# Designing a nanobody against a ribonuclease P protein

The target is the protein component of ribonuclease P from Enterococcaceae.

Target sequence: MKKAYRIKKEKEFQQIIENKQSFANRNFIVYVYESPENTHFRVGLSVGKKVGNAVTRNYVKRLIRTSLYDMKGMIQPNYNIVLIARPQVINLSLEEVKKNIVHVFKLANLMK

Starting nanobody, numbered sequentially along the chain: QVQLQESGGGLVQAGGSLRLSCAASGRTDSIEAMGWFRQAPGKEREFVAAIGLSSGRTYDADSVKGRFAISRDNAKNTVYLQMNSLKPEDTAVYYCAAFSDERLFRRKELADYWGQGTQVTVSS

In silico complex, binder last:
């Protein structure tokens, strides 16, 4: 994923989660914030310490970023998103991660 | 696998002070932030204050700014909430919360661990 797609700043995370528009499945929670000026979506990842050690968290982040890259053209551009991994994601293959992101994004009306 | 134990609640006159403590035990290496939420009768649990355990950065709700101060003692895995200039509207059950990602501290739904709560009653 290109850096322009990433949300890292704490203040931006707070703005999105304070909007209180959230959707979840067993593996992910997603918060959405409409941003009409966007030319593409932006996404911040939360893979917290409850998921595992740094090696495990970096692996999970890589799976998520690969999945988002594969589907970037199918995601609505006018949103800023916080995607939170639940601990169960450690048990998923890449294809299962992608399927579960698509599922929660459909619940959140983020898919084109 | 983190347990949170609150203490320090009680009855106090308006204008008084209390100090709440929350001791964390278990897998404390799995948490990045600790904080306090409160719930008055008939109201939703609301954010009060939080502290990053590594960064030491503190955050306060506007309703308590200047009156409450959060602090930490990492050697004891404990955070404290110093509550000064207490008002009757501060009356609530105060809950300790812990977060595995400190960027998520303002949302009660995103806390990974909760204490059992301690009652604070401020009489007029």
């Amino acid at each position: 994923m290109k850096k322009a797609y990433r949300i890292k700043k704490e203040k931006e995370f707070q703005q999105i989660i304070e909007n209180k528009q959230s959707f979840a499945n067993r593996n992910f929670i997603v918060y959405v914030y409409e941003s009409p000026e966007n030319t593409h979506f932006r996404v911040g990842l939360s893979v917290g310490k409850k998921v595992g050690n740094a090696v495990t968290r970096n692996y999970v982040k890589r799976l998520i970023r690969t999945s988002l890259y594969d589907m970037k053209g199918m995601i609505q551009p006018n949103y800023n998103i916080v995607l939170i991994a639940r601990p169960q994601v450690i048990n998923l293959s890449l294809e299962e991660v992608k399927k579960n992101i698509v599922h929660v994004f459909k619940l959140a009306n983020l898919m084109k | 696998q983190v347990q949170l134990q609150e203490s320090g609640g009680g009855l106090v006159q308006a204008g008084g002070s209390l100090r709440l403590s929350c001791a964390a035990s278990g897998r404390t290496d799995s948490i990045e932030a600790m904080g306090w939420f409160r719930q008055a009768p008939g109201k939703e649990r609301e954010f009060v204050a939080a502290i990053g355990l590594s960064s030491g950065r503190t955050y306060d709700a506007d309703s308590v700014k200047g009156r409450f101060a959060i602090s930490r003692d990492n050697a004891k895995n404990t955070v404290y909430l110093q509550m000064n200039s207490l008002k009757p509207e501060d009356t609530a059950v105060y809950y300790c919360a812990a977060f595995s990602d400190e960027r998520l501290f303002r949302r009660k739904e995103l806390a990974d661990y909760w204490g059992q709560g301690t009652q604070v009653t401020v009489s007029s």

All structures and effects on binding described here are computed predictions, and none has been measured.

## CDR3 and the target's helix and strands

How does predicted affinity change with L110V in the binder's CDR3? It falls. Leucine rests against the target's I17, Y31 and I84, while the shorter valine keeps only Y31. A new salt bridge elsewhere, from binder E32 to target K49, does not make up the difference. This hydrophobic patch seems to need leucine's reach, and the starting design remains the running best.

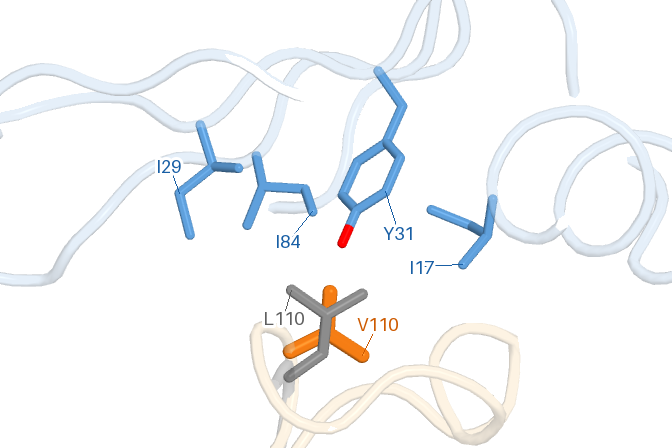
L110V beside the target's I17, Y31 and I84, with the old side chain in gray, the new one in orange and target residues in blue. These views use one predicted model apiece and draw its polar contacts as dashes; the text goes by what most predictions agree on, which may be fewer bonds.

Is the L104M candidate a better binder than the running best? No, it is predicted to be a poorer one. This CDR3 leucine lies against the target's I17 and I84, and methionine keeps both while adding F13. The contacts do not explain the decline, though a flexible methionine may pay more to settle into place than a branched leucine.

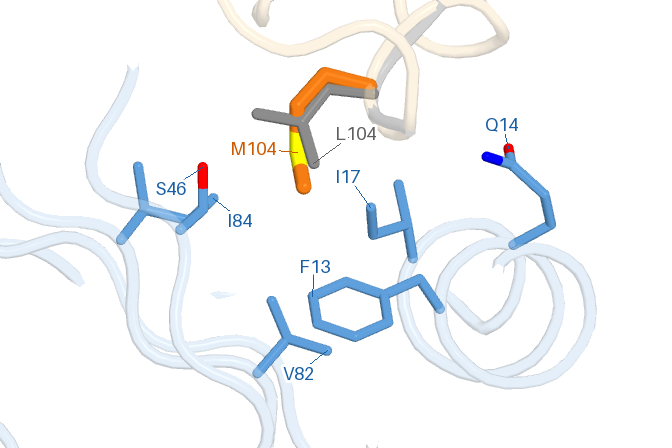
L104M among the target's F13, I17 and I84.

In which direction does E102W, also in CDR3, push predicted binding? Upward. The binder's glutamate sits close to the target's E10, putting negative charges side by side. Tryptophan removes that pairing and lays its ring against E10. Relief of repulsion and the added packing may both contribute. E102W is carried forward in the new running best.

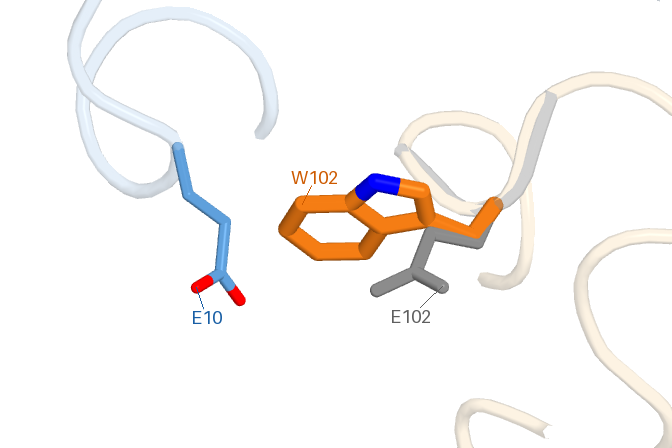
E102W next to the target's E10.

Does R103Y, at the next position, weaken the interaction? Yes, the predicted interaction is much weaker. Arginine contacts the target's F13, hydrogen-bonds to the backbone of target L45, and uses its own backbone to bond with target Q14. Tyrosine keeps the F13 and Q14 contacts and loses L45, while adding contact with E10 and a hydrogen bond to the backbone of target K8. Despite these additions, a bulky, rigid ring appears to fit poorly here.

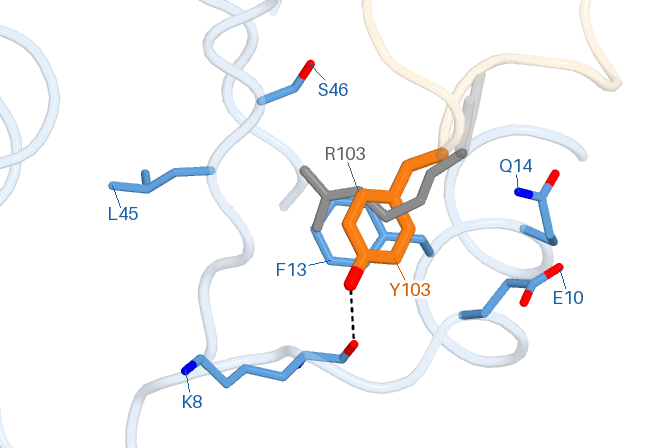
R103Y with the target's K8, E10, F13, Q14 and L45.

Does the L110D variant gain or lose affinity for the target? It is predicted to lose a great deal. In the running best, leucine covers the target's Y31 and I84. With aspartate, the complex cannot be modelled reliably, so there are no new contacts to read. A short, charged side chain is probably costly to bury against this nonpolar surface.

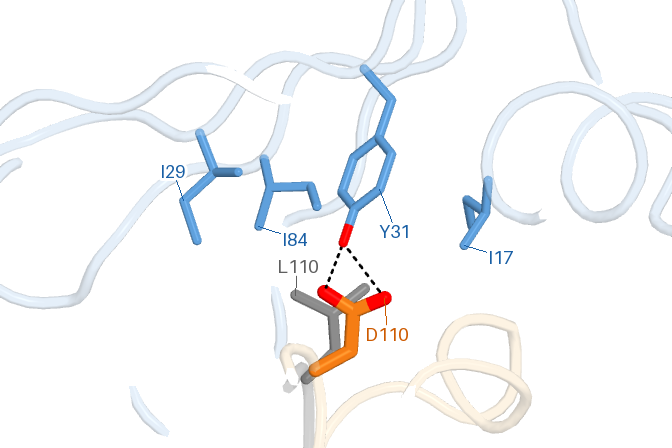
L110D facing the target's I17, Y31 and I84.

## Around the target's K49 and K50

What would you expect if S100Y were applied to the binder's CDR3? Expect much weaker binding, according to the prediction. Serine nestles against the target's G48, K49 and K50, with a backbone-to-backbone hydrogen bond to K49. Tyrosine still meets the lysines but loses G48 and that bond.

Nearby contacts shift too: binder S30 replaces E32 against K49, and binder D112 exchanges its salt bridge with K50 for a backbone hydrogen bond. A small residue probably lets the two backbones approach in a way that tyrosine prevents.

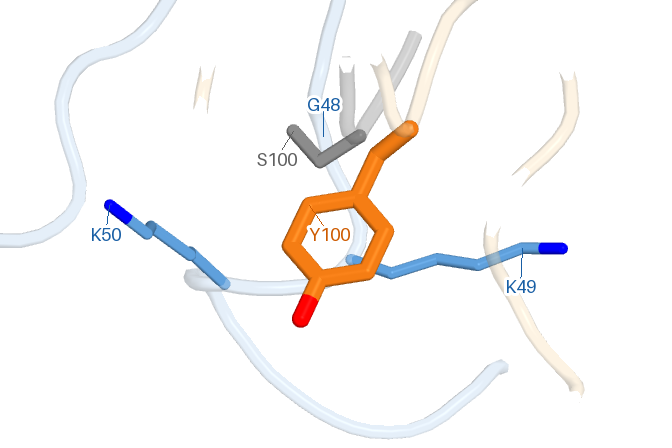
S100Y alongside the target's G48, K49 and K50.

What happens to predicted affinity with S30G in CDR1? It falls. Serine only grazes the target's K49 and K50, and glycine grazes K49 alone. The larger changes are indirect: binder E32 leaves K49, while binder S100 loses its backbone bond to K49 and its contact with K50. Glycine's flexibility may unsettle a loop that helps position these neighbours.

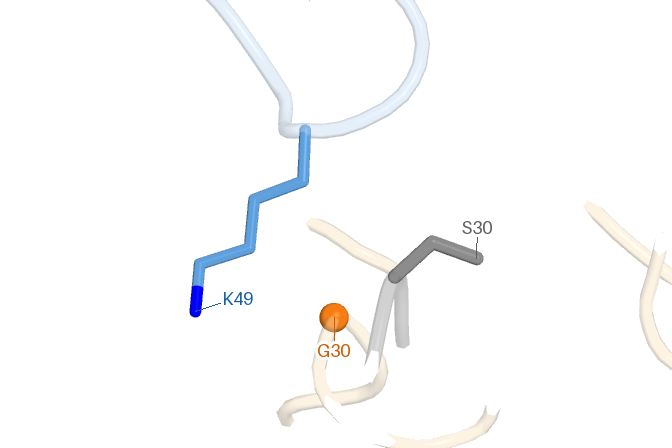
S30G near the target's K49.

Does E32Q, also in CDR1, make a better binder than the running best? No, it is predicted to make a poorer one. Glutamate and glutamine both lie against the target's K49, so the contacts show no clear cause. The substitution keeps the size but removes the negative charge, which suggests that attraction to the lysine matters even without a direct salt bridge.

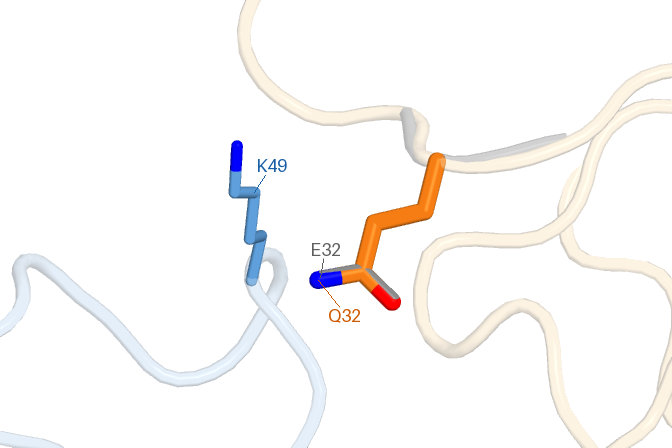
E32Q beside the target's K49.

Which way does D112S, late in CDR3, push predicted binding? Nowhere; it stays about where it is. Aspartate rests against the target's K50 and forms a salt bridge with it, whereas serine makes only glancing contact. The bridge apparently adds little, perhaps because water competes well for both charges. The running best keeps D112.

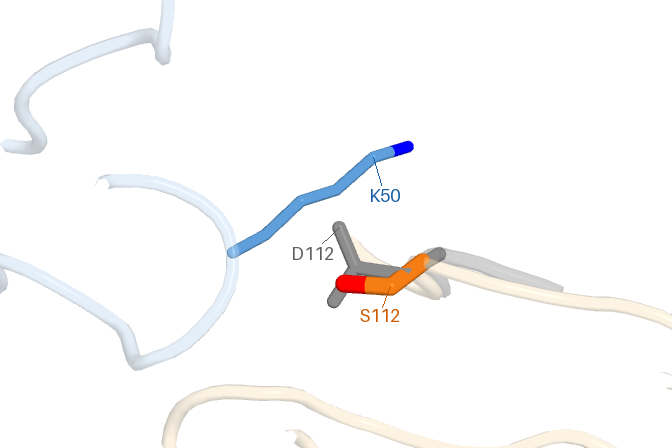
D112S near the target's K50.

## Along the CDR3 loop

Does D101Q weaken the interaction with the target? Yes, the prediction is far weaker. The binder's aspartate hydrogen-bonds to the target's S46, on a strand, and the glutamine candidate yields no dependable bound structure. Glutamine is both longer and uncharged, so either change could disrupt what looks like a closely fitted polar anchor.

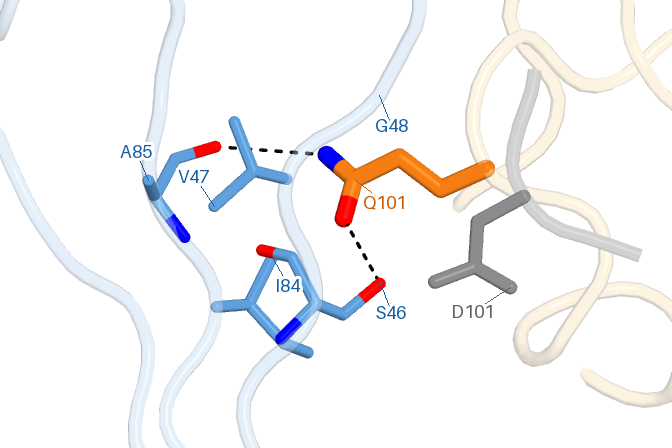
D101Q with the target's S46, V47, G48 and I84.

Does the D112E variant gain or lose affinity? It loses affinity in the prediction. Glutamate preserves the salt bridge to the target's K50 but gives up aspartate's close packing against that lysine. Serine gives up both at no evident cost, so lost packing alone is a poor explanation. The longer acid may have to adopt an awkward shape to make its bridge.

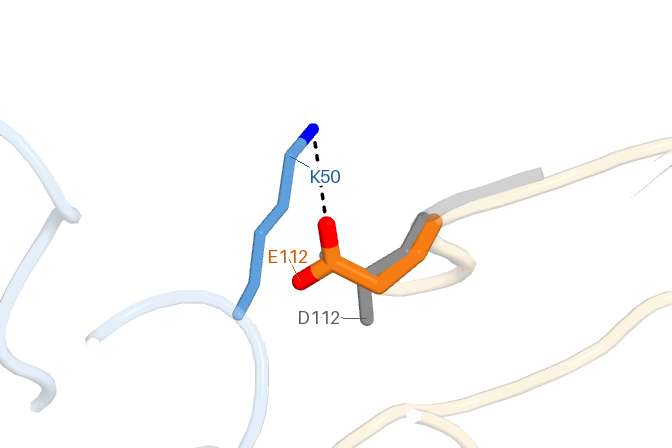
D112E beside the target's K50.

What would you expect from putting R103Q into the binder? Expect roughly unchanged binding, as modelled. Glutamine retains the contact with the target's F13 and the backbone hydrogen bond to Q14, but drops the bond to L45. Neither that bond nor arginine's charge seems essential, which points to shape as tyrosine's problem. R103 stays in the running best.

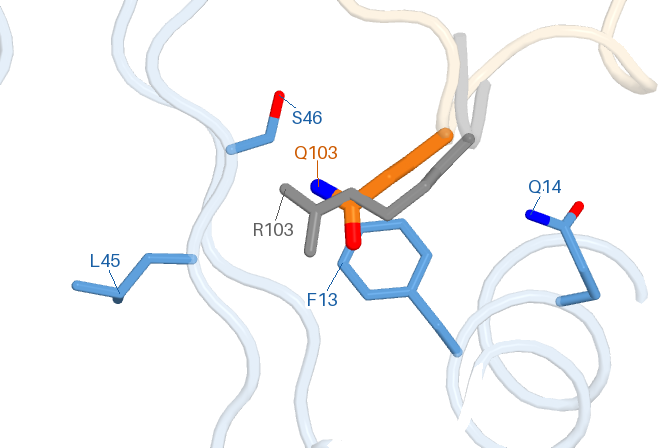
R103Q among the target's F13, Q14 and L45.

How does predicted affinity respond to R106H? It falls. The binder's arginine lies against the target's E18 and forms a salt bridge with it. Histidine touches more of that helix, meeting Q14, I17 and E18, but makes no bridge. Being shorter and mostly neutral, it probably cannot replace the charge pairing.

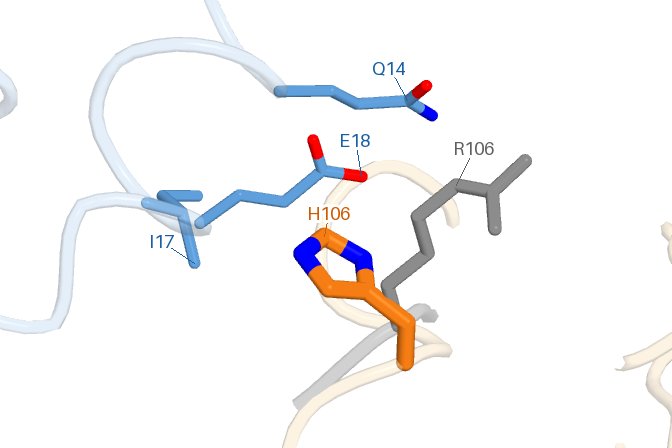
R106H against the target's Q14, I17 and E18.

Is the L104D candidate a better binder than the running best? No, it is predicted to be far poorer. Leucine here sits against the target's F13 and I84, and with aspartate no trustworthy placement of the binder emerges. As at position 110, pressing a charge into a hydrophobic patch is the likely penalty, and it is heavier than the cost of methionine.

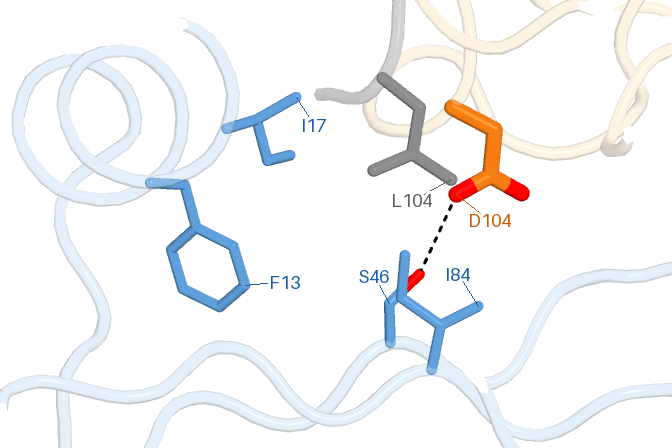
L104D facing the target's F13, I17 and I84.

In which direction does R103H move predicted binding? Downward. Like glutamine, histidine keeps the target's F13 and the backbone bond to Q14 while losing L45, so the contacts cannot account for their different outcomes. Across the variants, the position seems to prefer a slender, flexible side chain: histidine's ring costs something, and tyrosine's larger ring costs more.

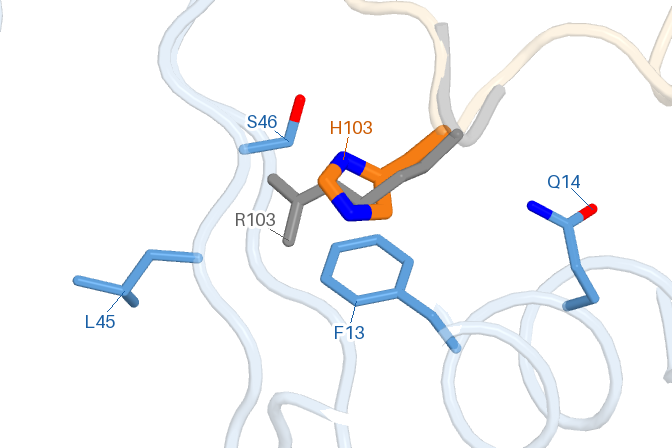
R103H among the target's F13, Q14 and L45.

Does L110V weaken the interaction now that the binder carries W102? Yes, the predicted interaction weakens. Leucine's firm contacts with the target's Y31 and I84 give way to faint ones with I29, Y31 and I84, and binder D112 loses its salt bridge to K50. Valine appears too short for this patch in either background.

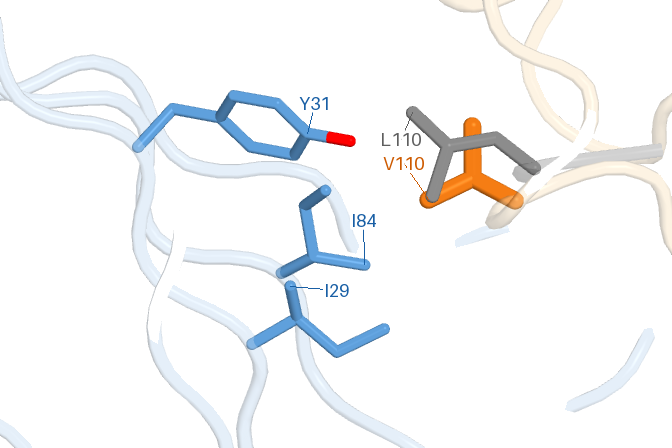
L110V near the target's I29, Y31 and I84.

## CDR1 and the base of CDR3

Does the E32D variant gain or lose affinity for the target? It is predicted to gain. Aspartate keeps glutamate's contact with the target's K49 and adds a salt bridge to it. The shorter acid presumably holds its charge in a better place, which fits the decline seen when glutamine removes the charge. E32D joins E102W in the running best.

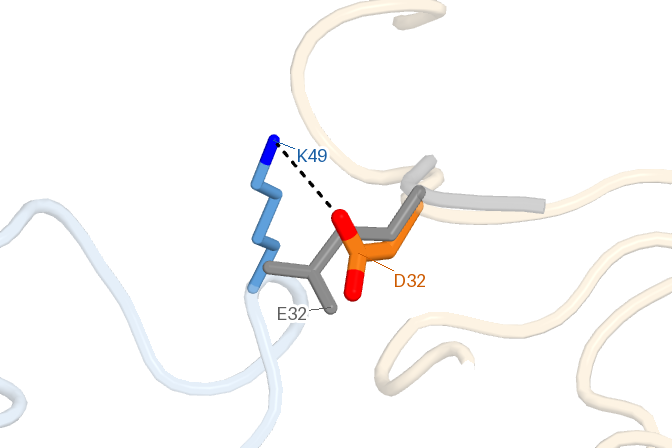
E32D beside the target's K49.

What would you expect if D112F were applied to this binder? Expect about the same binding, going by the prediction. Phenylalanine gives up the salt bridge but lies against the target's K50 and P87. Binder S54 and Y113 gain hydrogen bonds to target K49 and K50 respectively, while binder Y59 loses its hydrogen bond to target E10. These changes may offset one another, and the substitution is not kept.

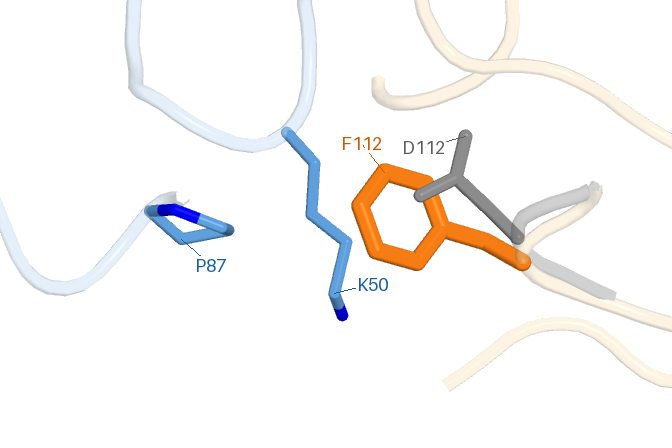
D112F with the target's K50 and P87.

How does predicted affinity change with I31T in CDR1? It holds roughly steady. Isoleucine and threonine each just brush the target's K49, so this side chain probably contributes little directly. Elsewhere, binder Y59 loses its hydrogen bond and packing with target E10, and binder F105 leaves target Q14, without an evident penalty. The running best keeps I31.

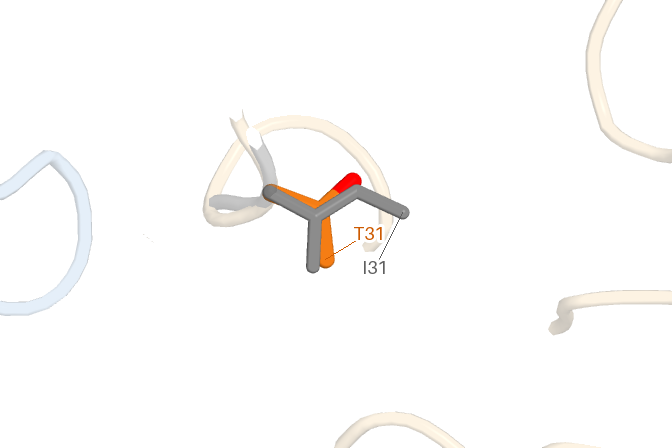
I31T, with no target residue close enough to be drawn.

## What this target wants from a binder

The best design overall is E32D/E102W. It is predicted to bind far better than the starting nanobody, and its interface is modelled with confidence.

Final sequence: QVQLQESGGGLVQAGGSLRLSCAASGRTDSIDAMGWFRQAPGKEREFVAAIGLSSGRTYDADSVKGRFAISRDNAKNTVYLQMNSLKPEDTAVYYCAAFSDWRLFRRKELADYWGQGTQVTVSS

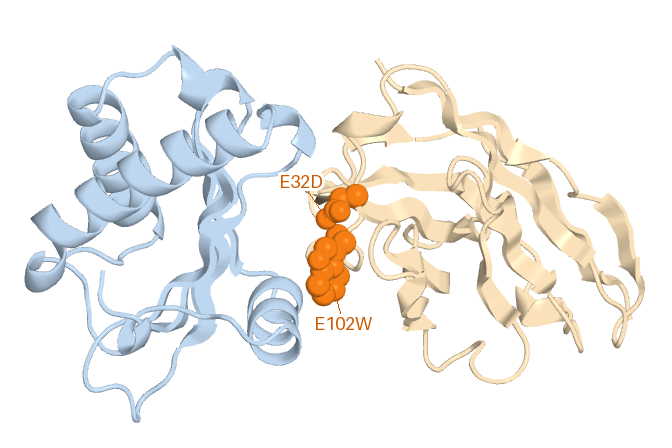
The final complex, with the target in pale blue, the binder in pale orange and the substituted side chains D32 and W102 as orange spheres.

CDR3 carries most of the interface. The predictions favor leucine at binder positions 104 and 110, covering the hydrophobic patch formed by the target's F13, I17, Y31 and I84. Methionine at 104 and valine at 110 fall short, and aspartate at either is much worse. They also favor a small serine at 100, close to the target's G48 to K50, and aspartate at 101 to bond with target S46. Bulk at 100, glutamine at 101 and glycine at 30 are best avoided.

Around this core, the predictions favor well-placed charges: binder D32 opposite target K49, binder R106 opposite target E18, and neutral W102 in place of an acid beside target E10. Binder R57 and Y59 in CDR2 also meet E10, though no candidate varies them. Position 103 accepts arginine or glutamine but disfavors the rings tried. There is more freedom at 31, which accepts threonine, and at 112, which accepts serine or phenylalanine, though glutamate there lowers predicted affinity.